# Designing a minibinder for a DUF4177 protein

The target was a DUF4177 domain-containing protein from Acidobacteriota.

Target sequence: MQFEYLVCQTQYSRVTFANGEWQGSVPLNAGDSQAALDSCPQVWDYLNQAGRAGWQLITAAHATITNEGQTSQVSYQLFLRRERMSDTSF

Starting binder sequence: HLSKYELEEIVLGLIIFAIQYANFQEEDAWKLYSEEERKEFISNYRLAKEFLAENGEGDFAKYDVDEDNVTAEDMKIAYRMALEMIKILEQ

A model of the two together, with the target as the first chain:
Amino acid sequence: MQFEYLVCQTQYSRVTFANGEWQGSVPLNAGDSQAALDSCPQVWDYLNQAGRAGWQLITAAHATITNEGQTSQVSYQLFLRRERMSDTSF
Amino acid sequence: HLSKYELEEIVLGLIIFAIQYANFQEEDAWKLYSEEERKEFISNYRLAKEFLAENGEGDFAKYDVDEDNVTAEDMKIAYRMALEMIKILEQ
């Protein structure tokens, strides 16, 4: 039928953006990037909550992010979908 | 010793691969992964086993993976290990 889609970005095990919207309770531009990242939800908690709202993870794109002088970090782009339930936003 | 962040990345990697594998709905889905992806999964699987054994969850020590032939059962075990790791990490 009709589907809606949710595309998330991750850094470490945190969901940082969902459909372009920052997911942390501490603003990204507040000058403390670690606090901002730590305020984002863990991916497994996010996926479980999204699943309760009908979202299904359909695929993921893998990327490695290298910070200068730091170890490489893994990032994903997560693609979720669900059947269109109503005109309410998620 | 691995940092909390490194452990959490192992957890995420195991979960994502298990979900992707199930989504392919093919008996030989392991062949669909790149060489780099396959090596990453094998590393995460073995590191998860080591972490769990060191933290009192030794039941997974009896399992191993063959880099040339990871099966649906291996992915189910990987998912179970990730869930146990989450329990430990959230204590």

Everything said here about structures and binding comes from computational prediction, not measurement.

## Along the binder's first helix

The first step made two swaps in helix 1, L12I/I19T, and the result was expected to be a weaker binder than the starting design. Binder L12 had rested against the target's V43 and Y76, and binder I19 against its L57. The variant could not be placed reliably on the target, so its new contacts were unknown.

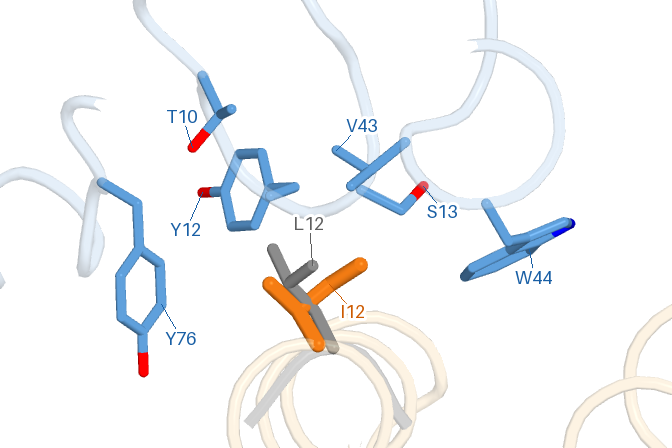
L12I near target V43 and Y76, with the old side chain in gray, the new one in orange and target residues in blue. Here and below, any dashes link polar atoms that lie close in one sampled model; the text goes by what most predictions agree on, which may be fewer bonds.

Next came I19T alone, again on the starting design, and the modelled interface deteriorated. Once more, no dependable binding arrangement emerged. Threonine is smaller and more polar than isoleucine, which probably made it a poor partner for the target's oily L57. This swap could explain the previous setback by itself, leaving the effect of L12I unresolved.

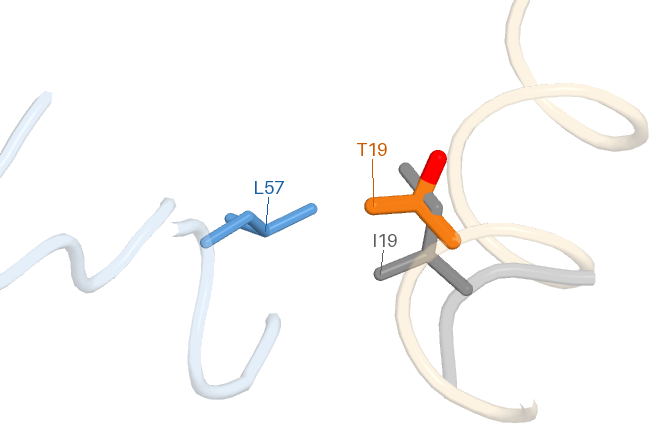
I19T beside target L57.

With H1S/Y5R/F17H, the modelled interface improved, and this design became the running best. In helix 1, binder Y5 had packed against target Y12 and hydrogen-bonded to target Q34; arginine kept only the packing, something its long side chain can do well against a ring. Binder position 1, in a loop, had no lasting contact before or after, while position 17 still just grazed target Y76. Meanwhile, target S13 lost a hydrogen bond from binder E8 and gained packing from binder L12. These changes did not clearly explain the gain or single out a swap.

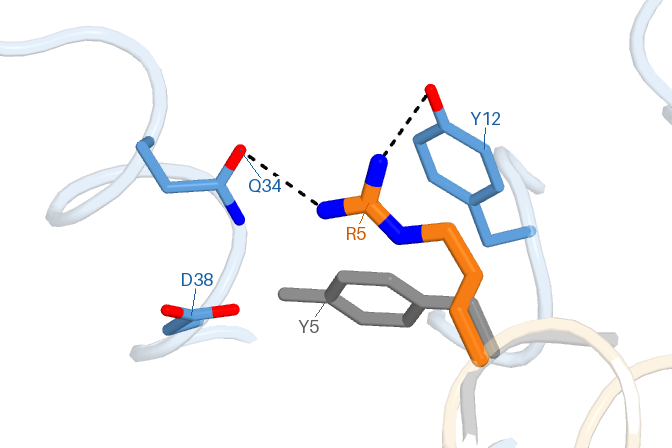
Y5R with target Y12, Q34 and D38.

## Polar contacts from helices 1 and 2

E8M/E40D gave a design expected to be a far weaker binder than the running best. Binder E8 had hydrogen-bonded to target Q42 while lying against target W44, and binder E40, in helix 2, had hydrogen-bonded to target H62. The predicted complex was too uncertain to read. Methionine lacks glutamate's charged tip and aspartate has less reach, so either swap could have broken a useful bond.

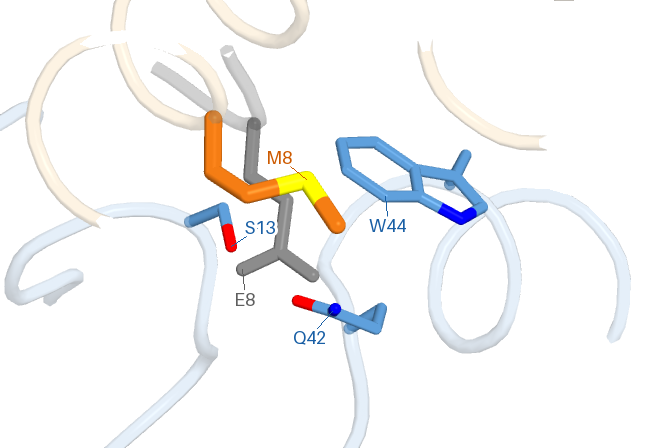
E8M among target S13, Q42 and W44.

The swap N23L, in helix 1, left the modelled interface about as good as before and was not carried forward. Asparagine had hydrogen-bonded to the backbone of the target strand at L57 and I58. Leucine, whose side chain cannot do that, leaned on target I58 instead, and binder E40 lost its bond to target H62. In this design, the new packing may have offset the missing bonds.

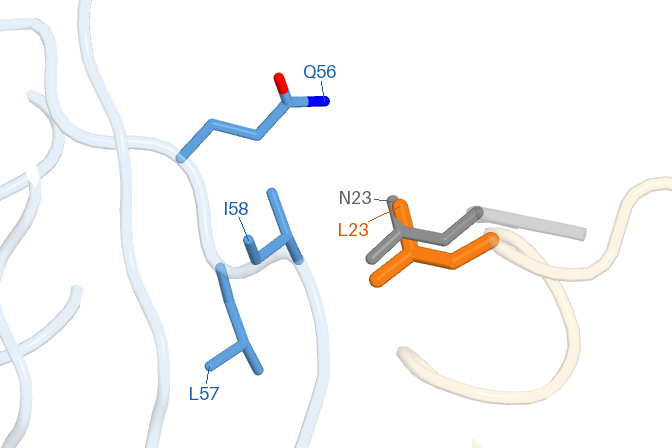
N23L alongside target Q56, L57 and I58.

## Facing the target's strands and its Y12 loop

When I19R/E36R/E40Q was tried, the modelled interface deteriorated sharply. No trustworthy placement of the binder was found. Arginine at position 19 put a charge where isoleucine had met the hydrophobic target L57, a plausible source of trouble. But helix 2 changed too: the charge reversed at E36, which had only brushed target H62 and T64, and vanished at E40, the hydrogen-bond partner of H62.

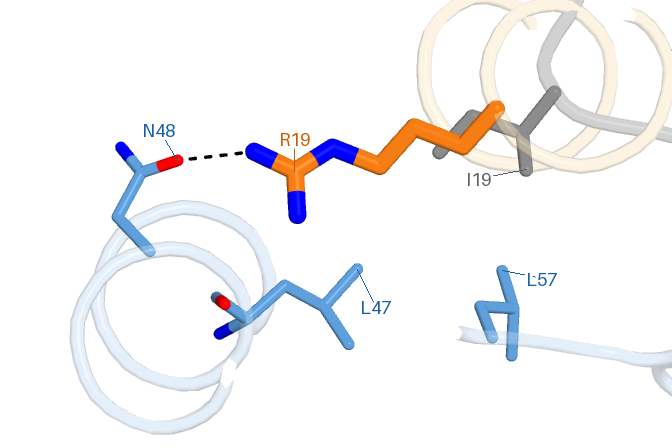
I19R with target L47, N48 and L57.

The E9M/I19F variant was expected to be a weaker binder. Both new helix 1 residues kept the old target partners and reached further, M9 touching V74 as well as Y12, and F19 touching L47 as well as L57. Binder I16 also picked up target A60, and binder E40 bonded to target Y76, although binder L12 lost target S13. The contacts did not account for the result, a reminder that touching more of a target need not mean fitting it better.

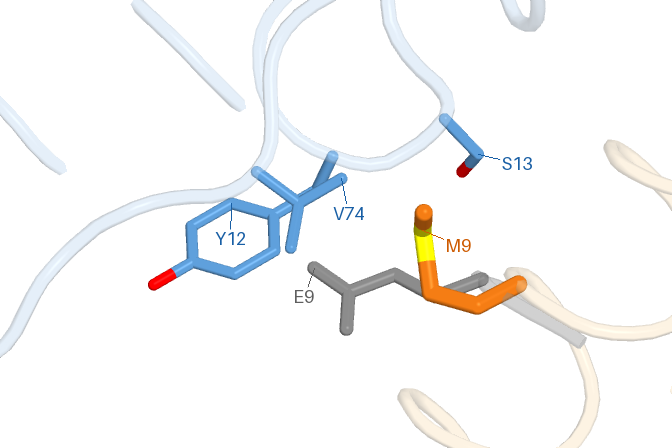
E9M near target Y12, S13 and V74.

Pairing I19A/E40Q also made the modelled interface deteriorate. Alanine scarcely reached target L57, where isoleucine had packed, and glutamine only skimmed target H62, V74 and Y76, without glutamate's hydrogen bond to H62. Either loss could have mattered, though the earlier I19T result supported the idea that position 19 needs enough hydrophobic bulk.

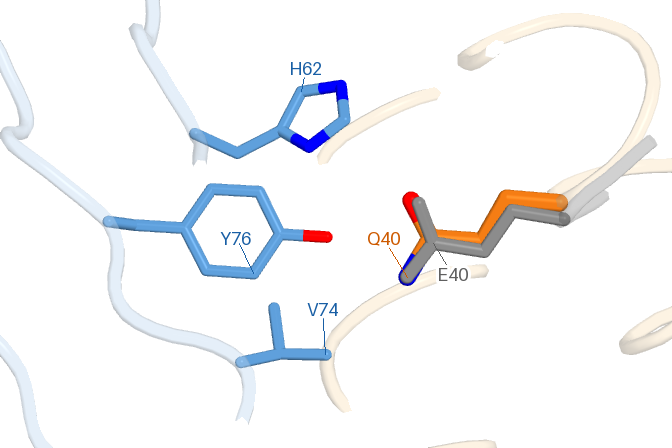
E40Q with target H62, V74 and Y76.

The next step, E9Y/Q20Y/N23W, was expected to yield a much weaker binder. In the running best, E9 lay against target Y12, Q20 hydrogen-bonded to the target backbone at A60, and N23 did so at L57 and I58. The variant had no reliable bound structure. Three large aromatic rings may have crowded this face of helix 1 or disrupted those backbone bonds.

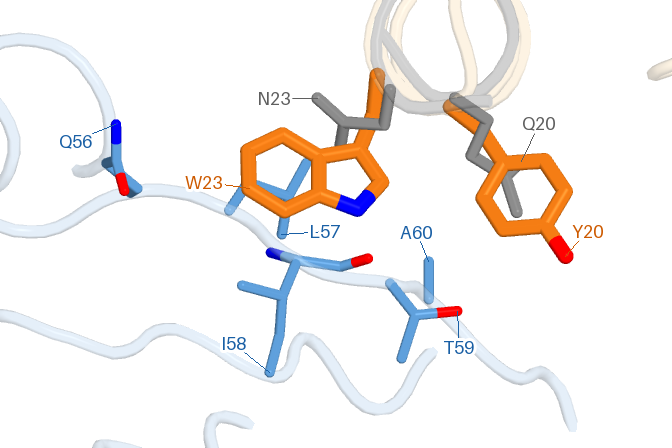
N23W and Q20Y along the target strand from Q56 to A60.

After E9N/E40Q/E90R, the modelled interface deteriorated, so the running best stayed as it was. In helix 3, binder E90 had sat near the similarly negative target D45, and arginine turned that pairing into a salt bridge. However, binder N9 made only glancing contact with target Y12 and S13, and binder Q40 lost the bond to target H62. Target S13 also regained its bond from binder E8 while losing touch with binder L12. The losses presumably outweighed any benefit from the salt bridge.

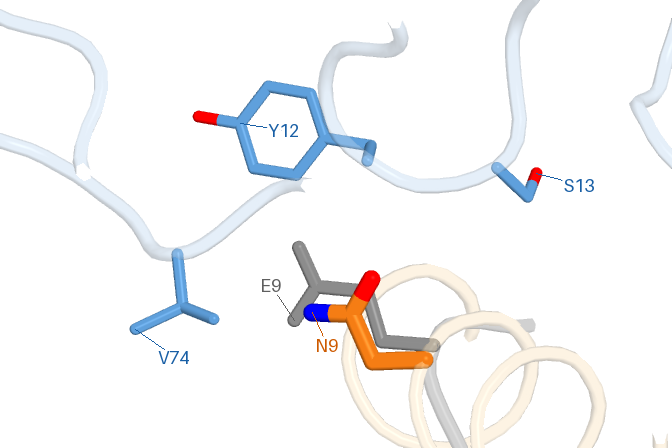
E9N beside target Y12, S13 and V74.

## Around target T59 and A60

Q20V/Y33F produced what was expected to be a stronger binder, and both swaps entered the running best. Binder position 20 traded its hydrogen bond with the backbone of target A60 for packing against target T59. Binder I16 gained contact with target L78, and binder E8 bonded to target S13. Position 33, in a binder loop, made no persistent contact with either side chain. A compact valine against threonine's methyl group is a plausible explanation, but the two swaps were never separated.

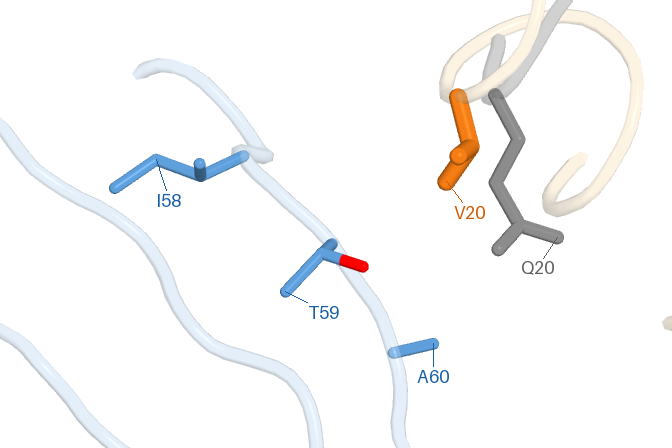
Q20V next to target I58, T59 and A60.

A single swap in helix 2, E37Q, caused the modelled interface to deteriorate. Old and new side chains alike only brushed target A60, so the direct contacts explained little. Elsewhere, binder N23 lost its hydrogen bond to the backbone of target I58, suggesting that removing the charge may have subtly altered how the binder sat.

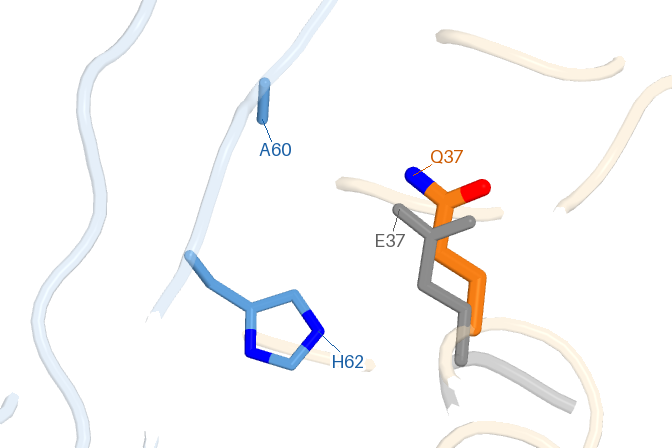
E37Q near target A60 and H62.

## The patch around target V43 and Y76

With I16F alone, the design was expected to be a far weaker binder. Isoleucine at this helix 1 position had packed against target Y76 and L78; phenylalanine reached those plus V43, L57 and A60. Contacts shifted along the helix: binder L12 moved from target Y76 to W44, binder E9 moved from target Y12 to V74, and binder R5 lost a bond to target Q34 that it made in the running best. The ring was probably too bulky to fit without displacing its neighbours.

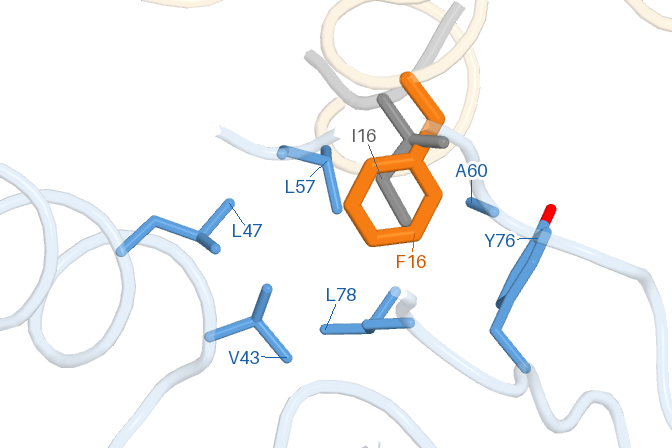
I16F among target V43, L47, L57, A60, Y76 and L78.

The modelled interface improved with L12A, which joined the running best. Leucine had rested on target V43 and Y76, whereas alanine sat against target S13. Binder E8 lost its bond to that serine, while binder E36 gained packing against target H62. Alanine is small and favors helices, so it may have let helix 1 settle more comfortably and brought helix 2 into better contact.

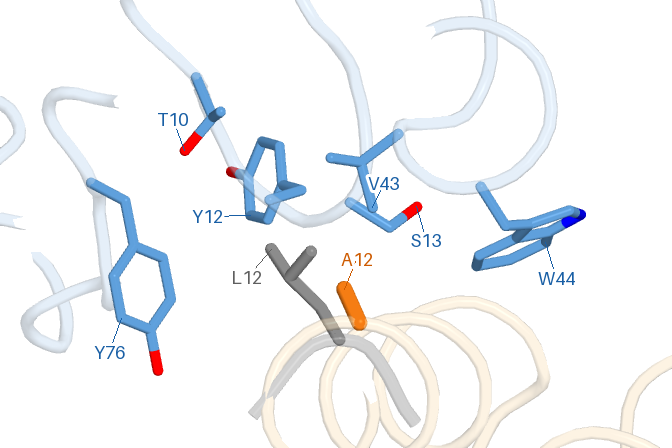
L12A with target S13, V43, W44 and Y76.

## The target strand from Q56 to T64

N23L was then tried on the updated running best, and the modelled interface deteriorated greatly. Leucine again lay against target I58, but the asparagine it replaced now bonded to target Q56 as well as to the backbone of L57 and I58. That richer network may explain why a once-neutral swap had become costly. The effect of a swap can depend on the design that receives it.

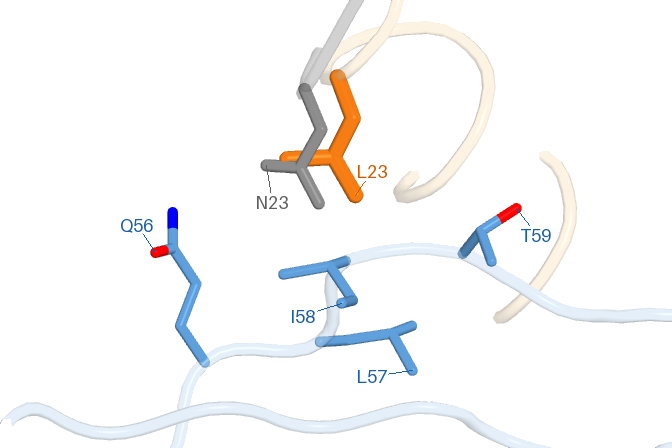
N23L beside target Q56, L57, I58 and T59.

The E36D variant was expected to be about as strong a binder as the running best, and it was not kept. The shorter side chain in helix 2 hardly reached target H62, where glutamate had packed, while binder I16 gained contact with target V43. The lost packing was apparently either minor or compensated.

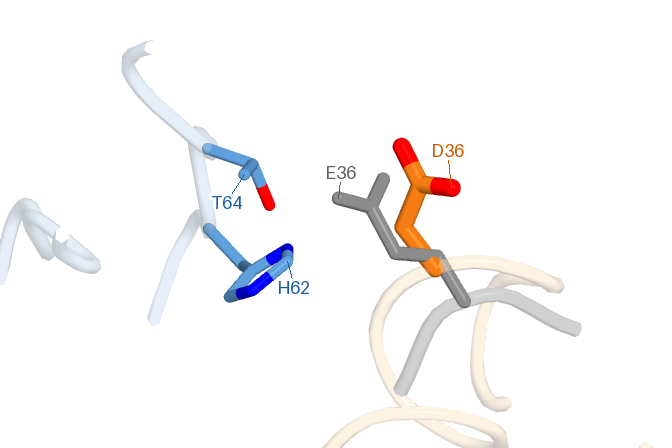
E36D near target H62 and T64.

## The whole interface

The overall best was the design reached with L12A, carrying H1S/Y5R/L12A/F17H/Q20V/Y33F. It was expected to be a far stronger binder than the starting design, and its interface was predicted with confidence.

Final binder sequence: SLSKRELEEIVAGLIIHAIVYANFQEEDAWKLFSEEERKEFISNYRLAKEFLAENGEGDFAKYDVDEDNVTAEDMKIAYRMALEMIKILEQ

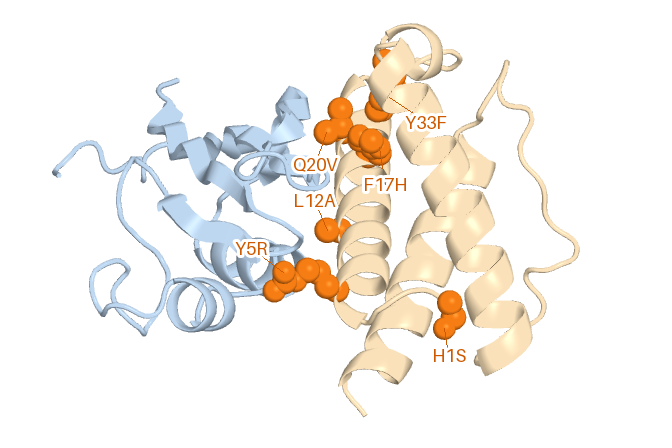
The final complex, with the target in pale blue, the binder in pale orange and side chains that differ from the start as orange spheres.

For this target, the predictions favored a first helix with modestly sized hydrophobic side chains: alanine at binder position 12 against target S13, isoleucine at 16 against target Y76 and L78, and isoleucine at 19 against target L57. Valine at 20, against target T59, fitted this pattern, though it arrived with another swap. Binder V11 and I86 covered target W44 but were never varied.

Around that core, the predictions favored polar residues with the right reach. Binder R5 and E9 lay against target Y12, and binder E8 bonded to target Q42 while resting on W44. Binder N23 offered an amide to target Q56 and the adjoining strand backbone. In helix 2, the glutamates E36, E37 and E40 gathered around target H62, with E40 also bonding to target Y76 and position 36 tolerating aspartate.

The clearest things to avoid, judging from single swaps in the models, were phenylalanine at binder position 16, threonine at 19, glutamine at 37 and, in the final design, leucine at 23. Combined swaps cast less specific doubt on replacing binder E8, E9 or E40, and on alanine, arginine or phenylalanine at 19. Overall, the predictions favored side chains that suited the available space over those that simply touched more of the target.